The target is the DUF4258 domain-containing protein from *Thermofilum adornatum*, and the binder is a nanobody. Residues are numbered sequentially along each chain as shown, not by an antibody scheme.

Target sequence: MIKKKLVFTKHAREAIVKRELDAESILNAILAPDELFWDRRSGCMVAIKKDDLALIVVYEVTNEKFRVVTAFKSSKLVKLIRSKLSKGFWVKIQ

Starting binder, the first template: DVQLVESGGGLVQPGGSLRLSCAASESISIFIPLAWYRQGPGEQRELVAVIVYESGTYYADSVKGRFTISRDNAKNMVYLLMSNLRPEDTAVYYCNRLGKGPWGQGTQVTVSS

This is the structural model for those sequences.
Amino acid sequence: MIKKKLVFTKHAREAIVKRELDAESILNAILAPDELFWDRRSGCMVAIKKDDLALIVVYEVTNEKFRVVTAFKSSKLVKLIRSKLSKGFWVKIQ
Amino acid sequence: DVQLVESGGGLVQPGGSLRLSCAASESISIFIPLAWYRQGPGEQRELVAVIVYESGTYYADSVKGRFTISRDNAKNMVYLLMSNLRPEDTAVYYCNRLGKGPWGQGTQVTVSS
């Protein structure tokens, strides 16, 4: 049951095809993230779903939709998070 | 456009408590982050607390353990419960969608003996 529309920017659509990601996994990461951040620079939310490779979803949200800006997988999640936090770019939502 | 209106500020003594309210003009999804900011005299506006999803929160280090953000979705309200207030908490407090909307007038909190 979808409670909100999931839409993609042009960049996100290209990234999803190139990186062989699927919309269902992206929506699941947004609805039930393992970790959640806010990016001070872009104003976007960053949802992370952990698996063999972490799925990172960068998105905006309104009352009507989730707008995916980009998505990618990373094998170096800890290093990525540490870098973004140390630079003050990401704010962790607990 | 959702309007957010702050209220509940006032003059309190150090160590006191105060609850700020943020009234939204319409229902706001729990997936939309709502935040309190504050701006002291001559300072830039700073993020104080965030609430998103059912219970996802963030607090600035300067307020952790003293401030609690909450929401009442049935009433379209967000609250900031401030306890053990200090003079350095003196500021105009603003409610906002993580910097993504027009800023309201704010509500003044003054902590002074």
């Amino acid at each position: 049951m979808i409670k909100k529309k999931l839409v993609f920017t042009k960049h996100a659509r290209e990234a999803i095809v190139k990186r062989e990601l699927d919309a269902e996994s992206i929506l699941n990461a947004i609805l039930a993230p393992d970790e959640l951040f806010w990016d001070r620079r872009s104003g976007c939310m960053v949802a992370i779903k952990k698996d063999d490779l972490a799925l990172i979803v960068v998105y905006e949200v309104t009352n009507e939709k989730f707008r995916v800006v980009t998505a990618f997988k990373s094998s170096k999640l800890v290093k990525l998070i540490r870098s973004k936090l140390s630079k003050g770019f990401w704010v962790k939502i607990q | 456009d959702v309007q957010l209106v702050e209220s509940g500020g006032g003059l309190v003594q150090p160590g006191g408590s105060l609850r700020l309210s943020c009234a939204a003009s319409e229902s706001i999804s729990i997936f939309i982050p709502l935040a309190w900011y504050r701006q002291g005299p001559g300072e830039q506006r700073e993020l104080v607390a965030v609430i998103v999803y059912e219970s996802g929160t963030y607090y600035a280090d300067s307020v952790k353990g003293r401030f609690t953000i909450s929401r009442d979705n049935a009433k379209n309200m967000v609250y900031l419960l401030m306890s053990n207030l200090r003079p350095e908490d003196t500021a105009v407090y603003y409610c906002n969608r993580l910097g993504k909307g027009p800023w309201g007038q704010g509500t003044q909190v003054t902590v002074s003996s």

The structures and all effects on binding described here are plausible estimates from a structure prediction model, not measurements.

## Tyr58Asp/Lys100Tyr

This variant paired a mutation in CDR2 with one in CDR3, and was expected to be a much weaker binder than the template. In the template, binder Tyr58 packed against Val91, on a target strand, and Ile93, in the loop that follows. Lys100 had no steady contact. With both mutations the binder could no longer be placed reliably, so no new contacts can be read. Aspartate is charged and lacks an aromatic ring, which probably suited these nonpolar neighbors poorly, but the share of Lys100Tyr is unknown. The template was kept.

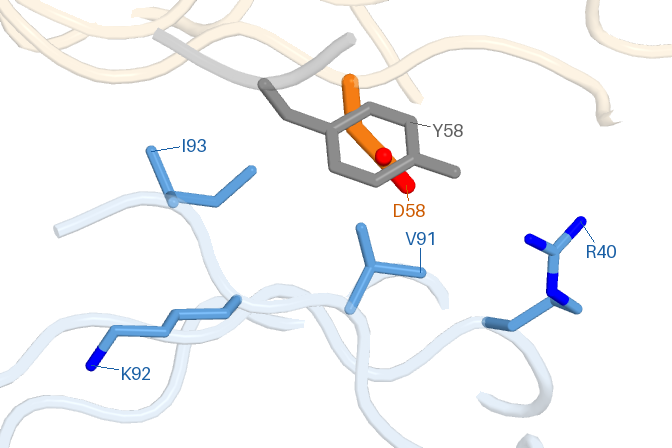
Tyr58Asp, with the old side chain in gray, the new one in orange and target residues Arg40, Val91, Lys92 and Ile93 in blue. The close-ups each come from a single predicted structure, whose polar contacts are dashed; the description keeps to bonds found in a majority of the models.

## Ser55Gly/Gly56Trp

Two neighboring CDR2 residues were changed together, and predicted binding was greatly reduced. Ser55 had made no steady contact with the target, while Gly56 only brushed Ile93 and Gln94 in a target loop. The variant's position on the target became uncertain. Tryptophan is the largest side chain and glycine has none, so crowding at position 56 is a reasonable suspicion. The pair was not separated, however, and neither mutation was carried forward.

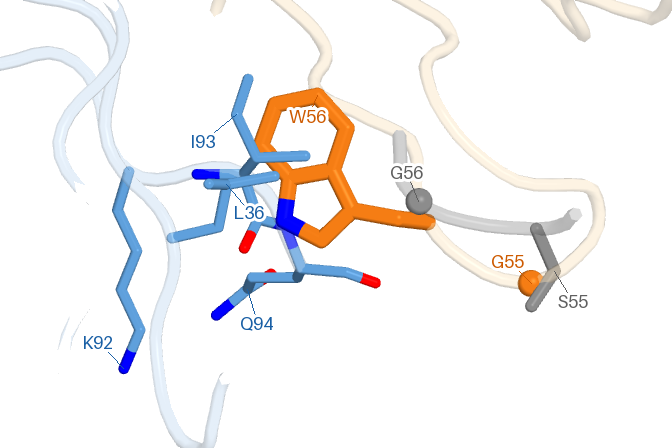
Ser55Gly and Gly56Trp, laid onto the earlier design's pose, near target residues Leu36, Lys92, Ile93 and Gln94.

## Thr57Met/Tyr58Leu

Here two adjacent CDR2 side chains became aliphatic or thioether-bearing, and the variant was expected to be a much weaker binder. Thr57 had touched target Lys92 and Ile93 only lightly; Tyr58 supplied the firmer packing, on Val91 and Ile93. No dependable arrangement remained after the change. Leucine is nonpolar, as these two target residues are, but it lacks tyrosine's broad ring, and that loss may have mattered. Methionine's effect cannot be told apart from it. The template stood.

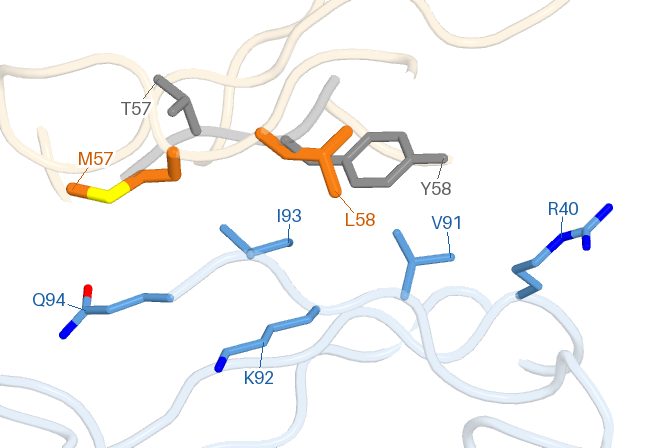
Thr57Met and Tyr58Leu beside target residues Arg40, Val91, Lys92, Ile93 and Gln94.

## Ser29Asn/Phe31Leu

Both mutations lay in CDR1, and together they greatly reduced predicted binding. The backbone of Ser29 had hydrogen-bonded to target Asn63, in a loop. Phe31 had packed on Leu31, in a target helix, and Phe66, on a strand. The model gave no trustworthy placement for the variant. Replacing phenylalanine with leucine removed an aromatic ring from a nonpolar contact, a likely cost, though the asparagine may also have contributed. The next variant again started from the unchanged template.

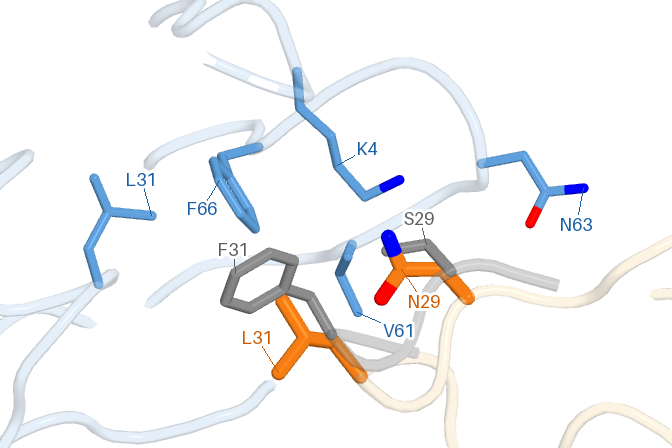
Ser29Asn and Phe31Leu near target residues Lys4, Leu31, Val61, Asn63 and Phe66.

## Phe31Val

This single mutation in CDR1 was expected to give a much weaker binder. It shortened the side chain that had packed against target Leu31 and Phe66, and the predicted complex lost its definition. Since nothing else changed, the drop belongs to position 31 itself. Valine is nonpolar but much smaller than phenylalanine and has no ring, so it probably covered too little of this greasy surface. Phe31 stayed in the template.

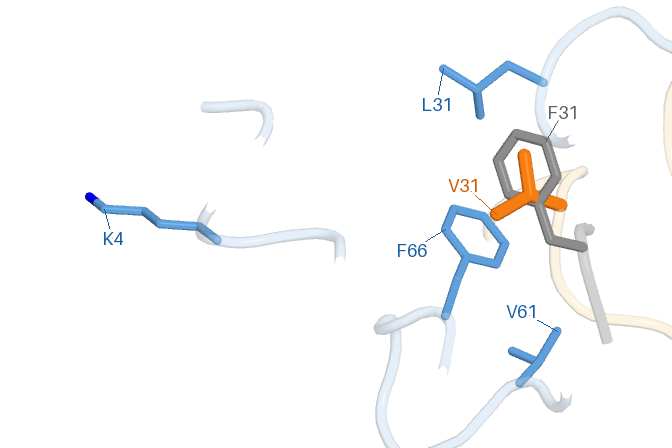
Phe31Val near target residues Lys4, Leu31, Val61 and Phe66.

## Ile28Val/Ser29Arg

With these two CDR1 mutations, predicted binding was greatly reduced. Ile28 had made only slight contact with target Asn63, whereas the backbone of Ser29 had hydrogen-bonded to that same residue. Neither contact could be traced in the variant, whose placement was unreliable. Ile28Val is a modest change in size. Ser29Arg puts a long, positively charged side chain where a small neutral one had been, and may have been the harder to accommodate, but the two were not tested apart. Both were set aside.

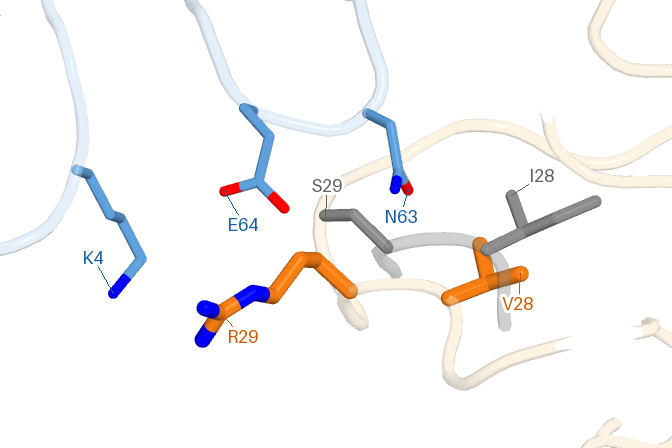
Ile28Val and Ser29Arg near target residues Lys4, Asn63 and Glu64.

## Val50His/Ser55Tyr

This variant changed two CDR2 positions and was expected to be a much weaker binder. Val50 had packed on target Ile93; Ser55 had no steady partner. Afterward the model could not settle on how the two proteins fit together. Histidine is more polar than valine and so a poorer match for isoleucine, which may explain part of the loss. The added bulk of Tyr55 could equally have played a role. The template remained as before.

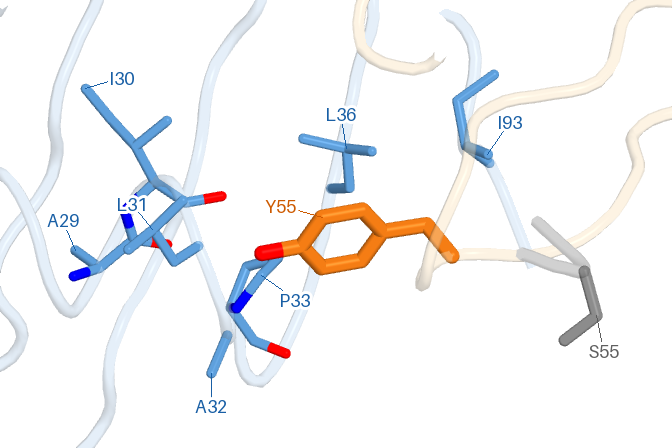
Val50His and Ser55Tyr, laid onto the earlier design's pose, with target residues including Ile30, Pro33, Leu36 and Ile93.

## Ile32His

Changing this one CDR1 residue greatly reduced predicted binding. Ile32 had packed against Val61 and Thr62, on a target strand, and Asn63 in the adjoining loop. With histidine there, no contacts could be assigned with confidence. The mutation stood alone, so the loss can be laid to it. A polar ring in place of an aliphatic side chain was probably a poor partner for Val61 in particular. Ile32 was retained.

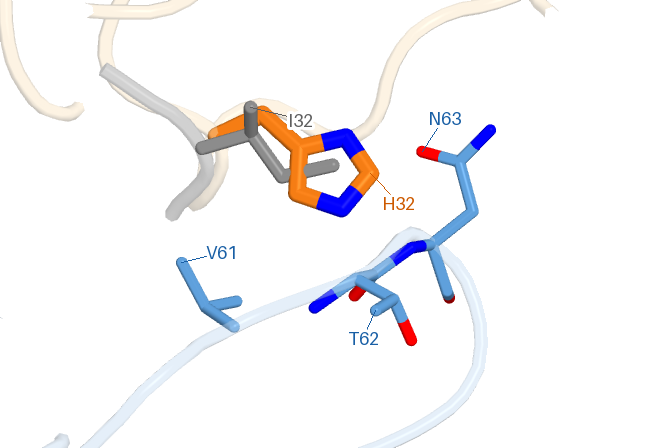
Ile32His, laid onto the earlier design's pose, near target residues Val61, Thr62 and Asn63.

## Phe31Ile/Tyr53Arg

One mutation in CDR1 and one in CDR2 together made a variant expected to bind much more weakly. Phe31 had packed on target Leu31 and Phe66. The side chain of Tyr53 had hydrogen-bonded to the backbone of target Ile30 and packed on target Pro33 and Leu36. The variant's binding mode was left unresolved. Isoleucine brought no aromatic ring and arginine brought a charge to a largely nonpolar patch; either could have hurt, and the result does not say which. The template was unchanged.

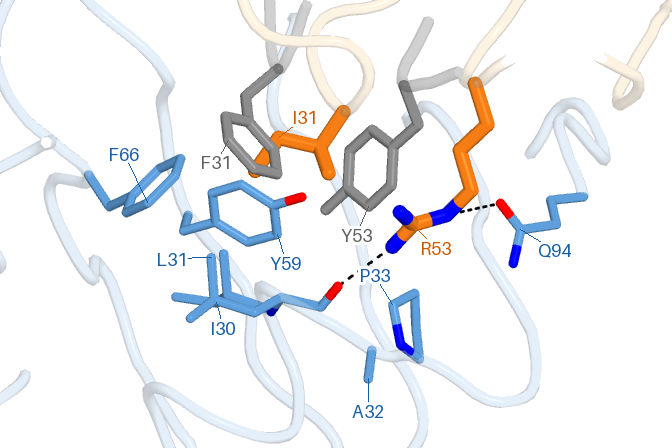
Phe31Ile and Tyr53Arg, with target residues including Ile30, Leu31, Pro33, Phe66 and Gln94.

## Pro33Ser

This lone CDR1 mutation was expected to yield a much weaker binder. Binder Pro33 had packed on Met45, on a target strand, and the variant no longer had a credible position from which to judge what replaced that contact. Serine is smaller and more polar than proline, so it likely offered Met45 less nonpolar surface. The proline stayed.

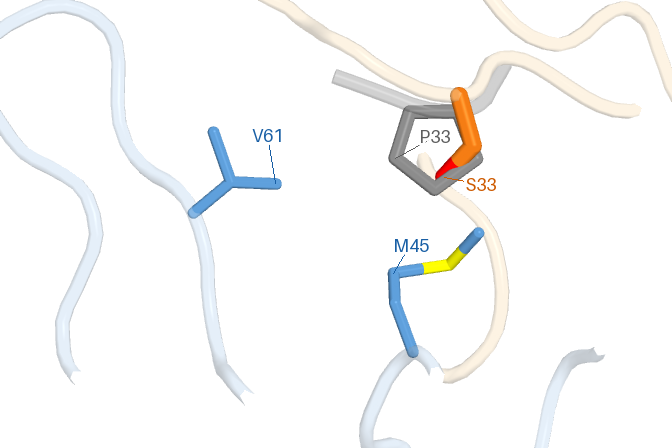
Pro33Ser, laid onto the earlier design's pose, near target residues Met45 and Val61.

## Ser29Asp/Tyr53Phe

Predicted binding was improved by this pair, one mutation in CDR1 and one in CDR2, and both were carried into a new template. Asp29 formed a salt bridge with target Lys4, in a loop, in place of the backbone hydrogen bond from position 29 to Asn63. Ser27 lost its own backbone bond to Asn63. Phe53 gave up the tyrosine's hydrogen bond to the backbone of Ile30 but still packed on target Pro33 and Leu36, and added Gln94. The opposite charges of Asp29 and Lys4 offer a plausible reason for the gain, though Tyr53Phe was not tested separately.

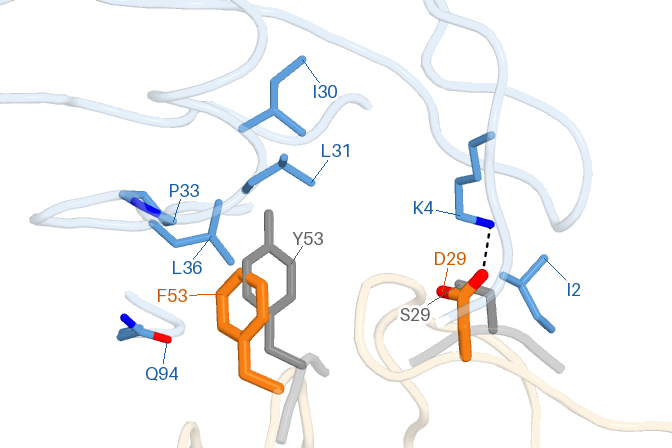
Ser29Asp and Tyr53Phe, with target residues including Lys4, Ile30, Pro33, Leu36 and Gln94.

## Phe31Leu

Made alone on the new template, this CDR1 mutation greatly reduced predicted binding. Phe31 now packed on target Lys4 as well as Leu31 and Phe66, and with leucine the confident placement disappeared. Leucine keeps the nonpolar character but not the flat aromatic ring, so the ring itself was probably valuable here. The template kept Phe31, along with Asp29 and Phe53.

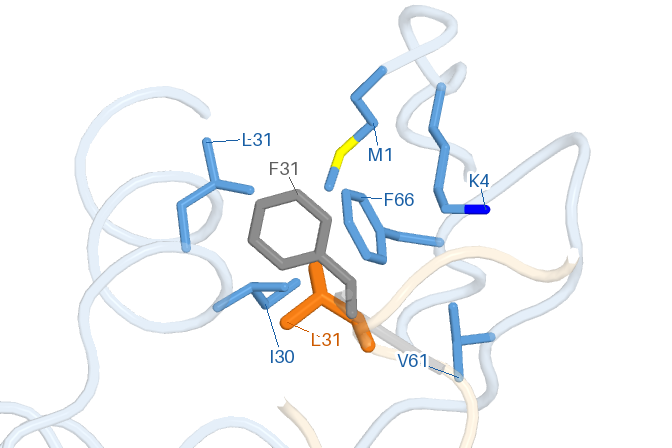
Phe31Leu, with target residues including Lys4, Leu31, Val61 and Phe66.

## Leu98Gly

This single CDR3 mutation was expected to give a stronger binder, and it joined the template. Leu98 had packed on Trp38, on a target strand; Gly98 only grazed Trp38 and Gly43. Other binder residues took up the contact: Pro33 and Val50 now packed on Trp38, and Leu47, in the framework, on Arg40. In exchange, Ile32 lost its packing on Asn63, Val52 on Leu36, and Phe53 on target Pro33. Removing a bulky side chain may have let its neighbors settle closer to Trp38.

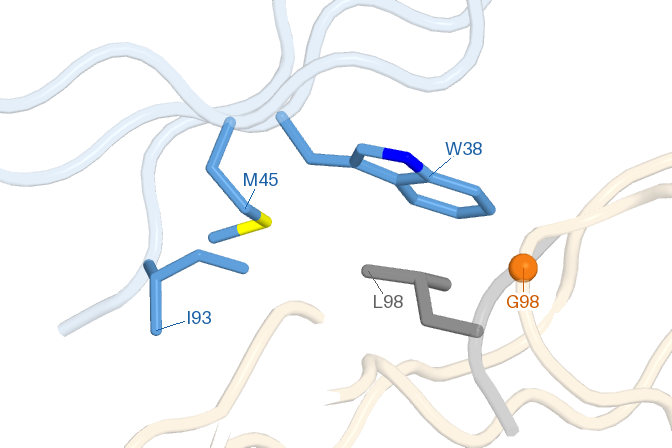
Leu98Gly near target residues Trp38, Met45 and Ile93.

## Thr57Phe/Tyr58Leu

With these adjacent CDR2 mutations, the variant was expected to be a much weaker binder, although its contacts could still be read. Thr57 had shared a backbone-to-backbone hydrogen bond with target Gln94; Phe57 instead packed on Trp38, Val91 and Ile93. Leu58 kept Tyr58's packing on Val91 and added Trp38. Backbone bonds from Ser27 and Asp29 to Asn63 also appeared. Against this, Leu47 lost Arg40, Val50 lost Ile93 and Val52 lost Met45, while binder Glu26 came close to the like-charged Glu64. These mixed changes do not fully account for so large a drop. Neither mutation was kept.

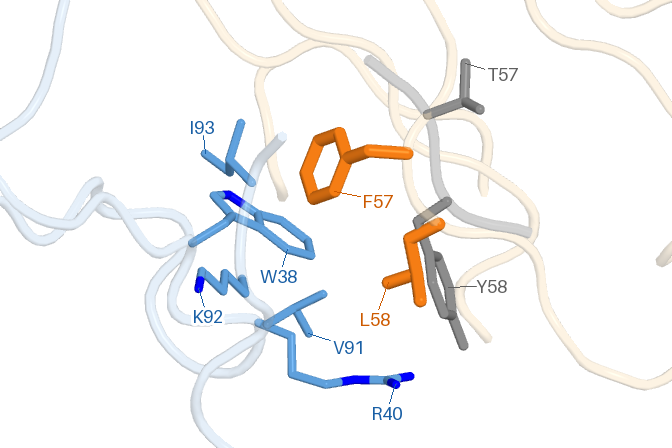
Thr57Phe and Tyr58Leu, with the old binder laid onto the new pose, near target residues Trp38, Arg40, Val91, Lys92 and Ile93.

## Ser27Arg/Leu34Met

Predicted binding was improved by these two CDR1 mutations, which both passed into the template. Ser27 had barely met target Asn63, whereas the backbone of Arg27 hydrogen-bonded to it. The backbone of Asp29 gained a bond to Asn63 too, and Ile32 packed on that residue again. Position 34 had no steady target contact before or after. The firmer hold on Asn63 may explain the gain, but the arginine side chain showed no contact of its own, and the two mutations were not separated.

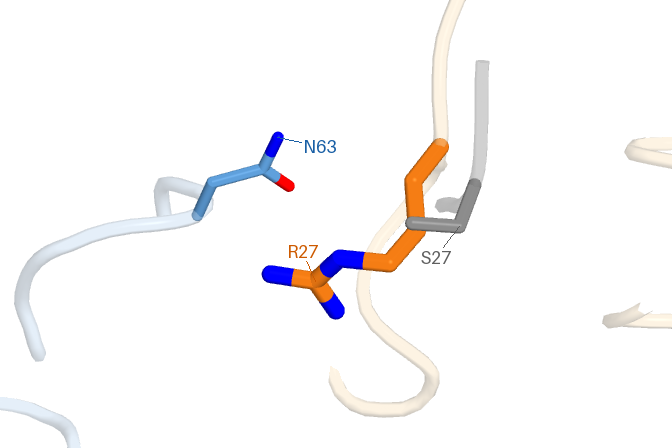
Ser27Arg near target residue Asn63.

## Pro33Ser/Tyr58Asn

This pairing of a CDR1 and a CDR2 mutation greatly reduced predicted binding. In the template, binder Pro33 packed on target Trp38 and Met45, and Tyr58 on Val91. The variant had no reliably predicted interface. Both new side chains are smaller and more polar than the ones they replaced, a probable mismatch for these mostly nonpolar partners. How the loss divides between them is unknown, and the template held.

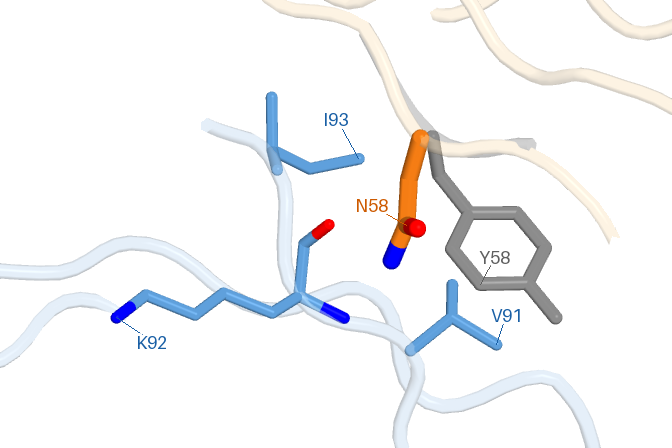
Tyr58Asn, laid onto the earlier design's pose, near target residues Val91, Lys92 and Ile93.

## Asp29Ser/Ile32Val

This CDR1 variant was expected to be a weaker binder, by a plain but not drastic margin. Asp29 had packed on Lys4 and Asn63, with a salt bridge to Lys4 and a backbone hydrogen bond to Asn63; Ser29 merely skimmed Val61 and Glu64. Val32 kept Ile32's packing on Val61 but lost Thr62 and Asn63. Losing the charge pairing with Lys4 likely cost something, as may the shorter side chain at 32. The template was left intact.

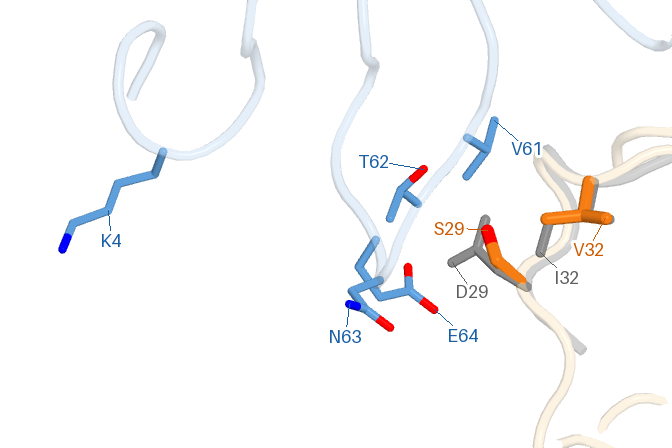
Asp29Ser and Ile32Val near target residues Lys4, Val61, Thr62, Asn63 and Glu64.

## The best design

The best design overall was the template carrying Ser27Arg, Ser29Asp, Leu34Met, Tyr53Phe and Leu98Gly. It was expected to be a much stronger binder than the starting nanobody.

Final binder: DVQLVESGGGLVQPGGSLRLSCAASERIDIFIPMAWYRQGPGEQRELVAVIVFESGTYYADSVKGRFTISRDNAKNMVYLLMSNLRPEDTAVYYCNRGGKGPWGQGTQVTVSS

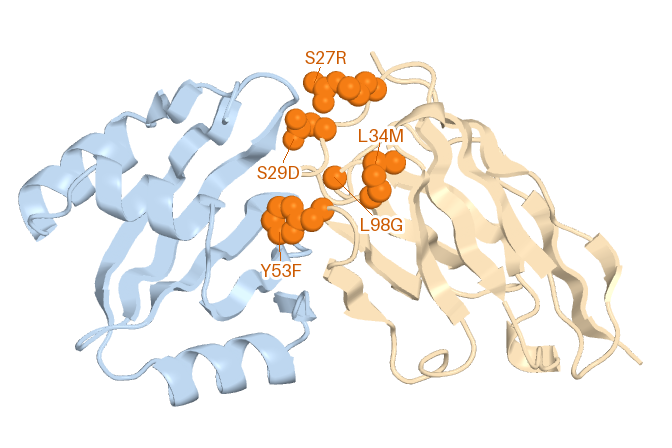
The whole final complex, with the target in pale blue, the binder in pale orange and the side chains that differ from the start as orange spheres.

## What this target wants from a binder

The predictions favor a mostly nonpolar CDR1 and CDR2 surface, with a negative charge at one edge. Position 31 calls for phenylalanine, against target Leu31, Phe66 and Lys4: valine and leucine each failed alone, and isoleucine failed in company. Position 32 favors isoleucine over histidine, and perhaps over valine. Position 33 favors proline, facing Trp38 and Met45, over serine.

At position 29, aspartate can pair with Lys4. It arrived in an improved pair and left in a weakened one, so the support is consistent but not isolated. At position 58, tyrosine is the safer choice beside Val91, since aspartate, asparagine and leucine all appeared in much weaker variants, though always with a second mutation. Phenylalanine is acceptable at 53, and valine at 50 suits Trp38 and Ile93.

Position 98 favors glycine over leucine, leaving Trp38 to Pro33, Val50, Leu47 and Ala35. Backbone hydrogen bonds to Asn63 and Gln94 accompany the best design, as does one from the Lys100 side chain to the backbone of Ser42. The predictions advise against polar replacements at 32 and 33 and loss of the ring at 31, and suggest caution with bulky side chains at 55 to 57.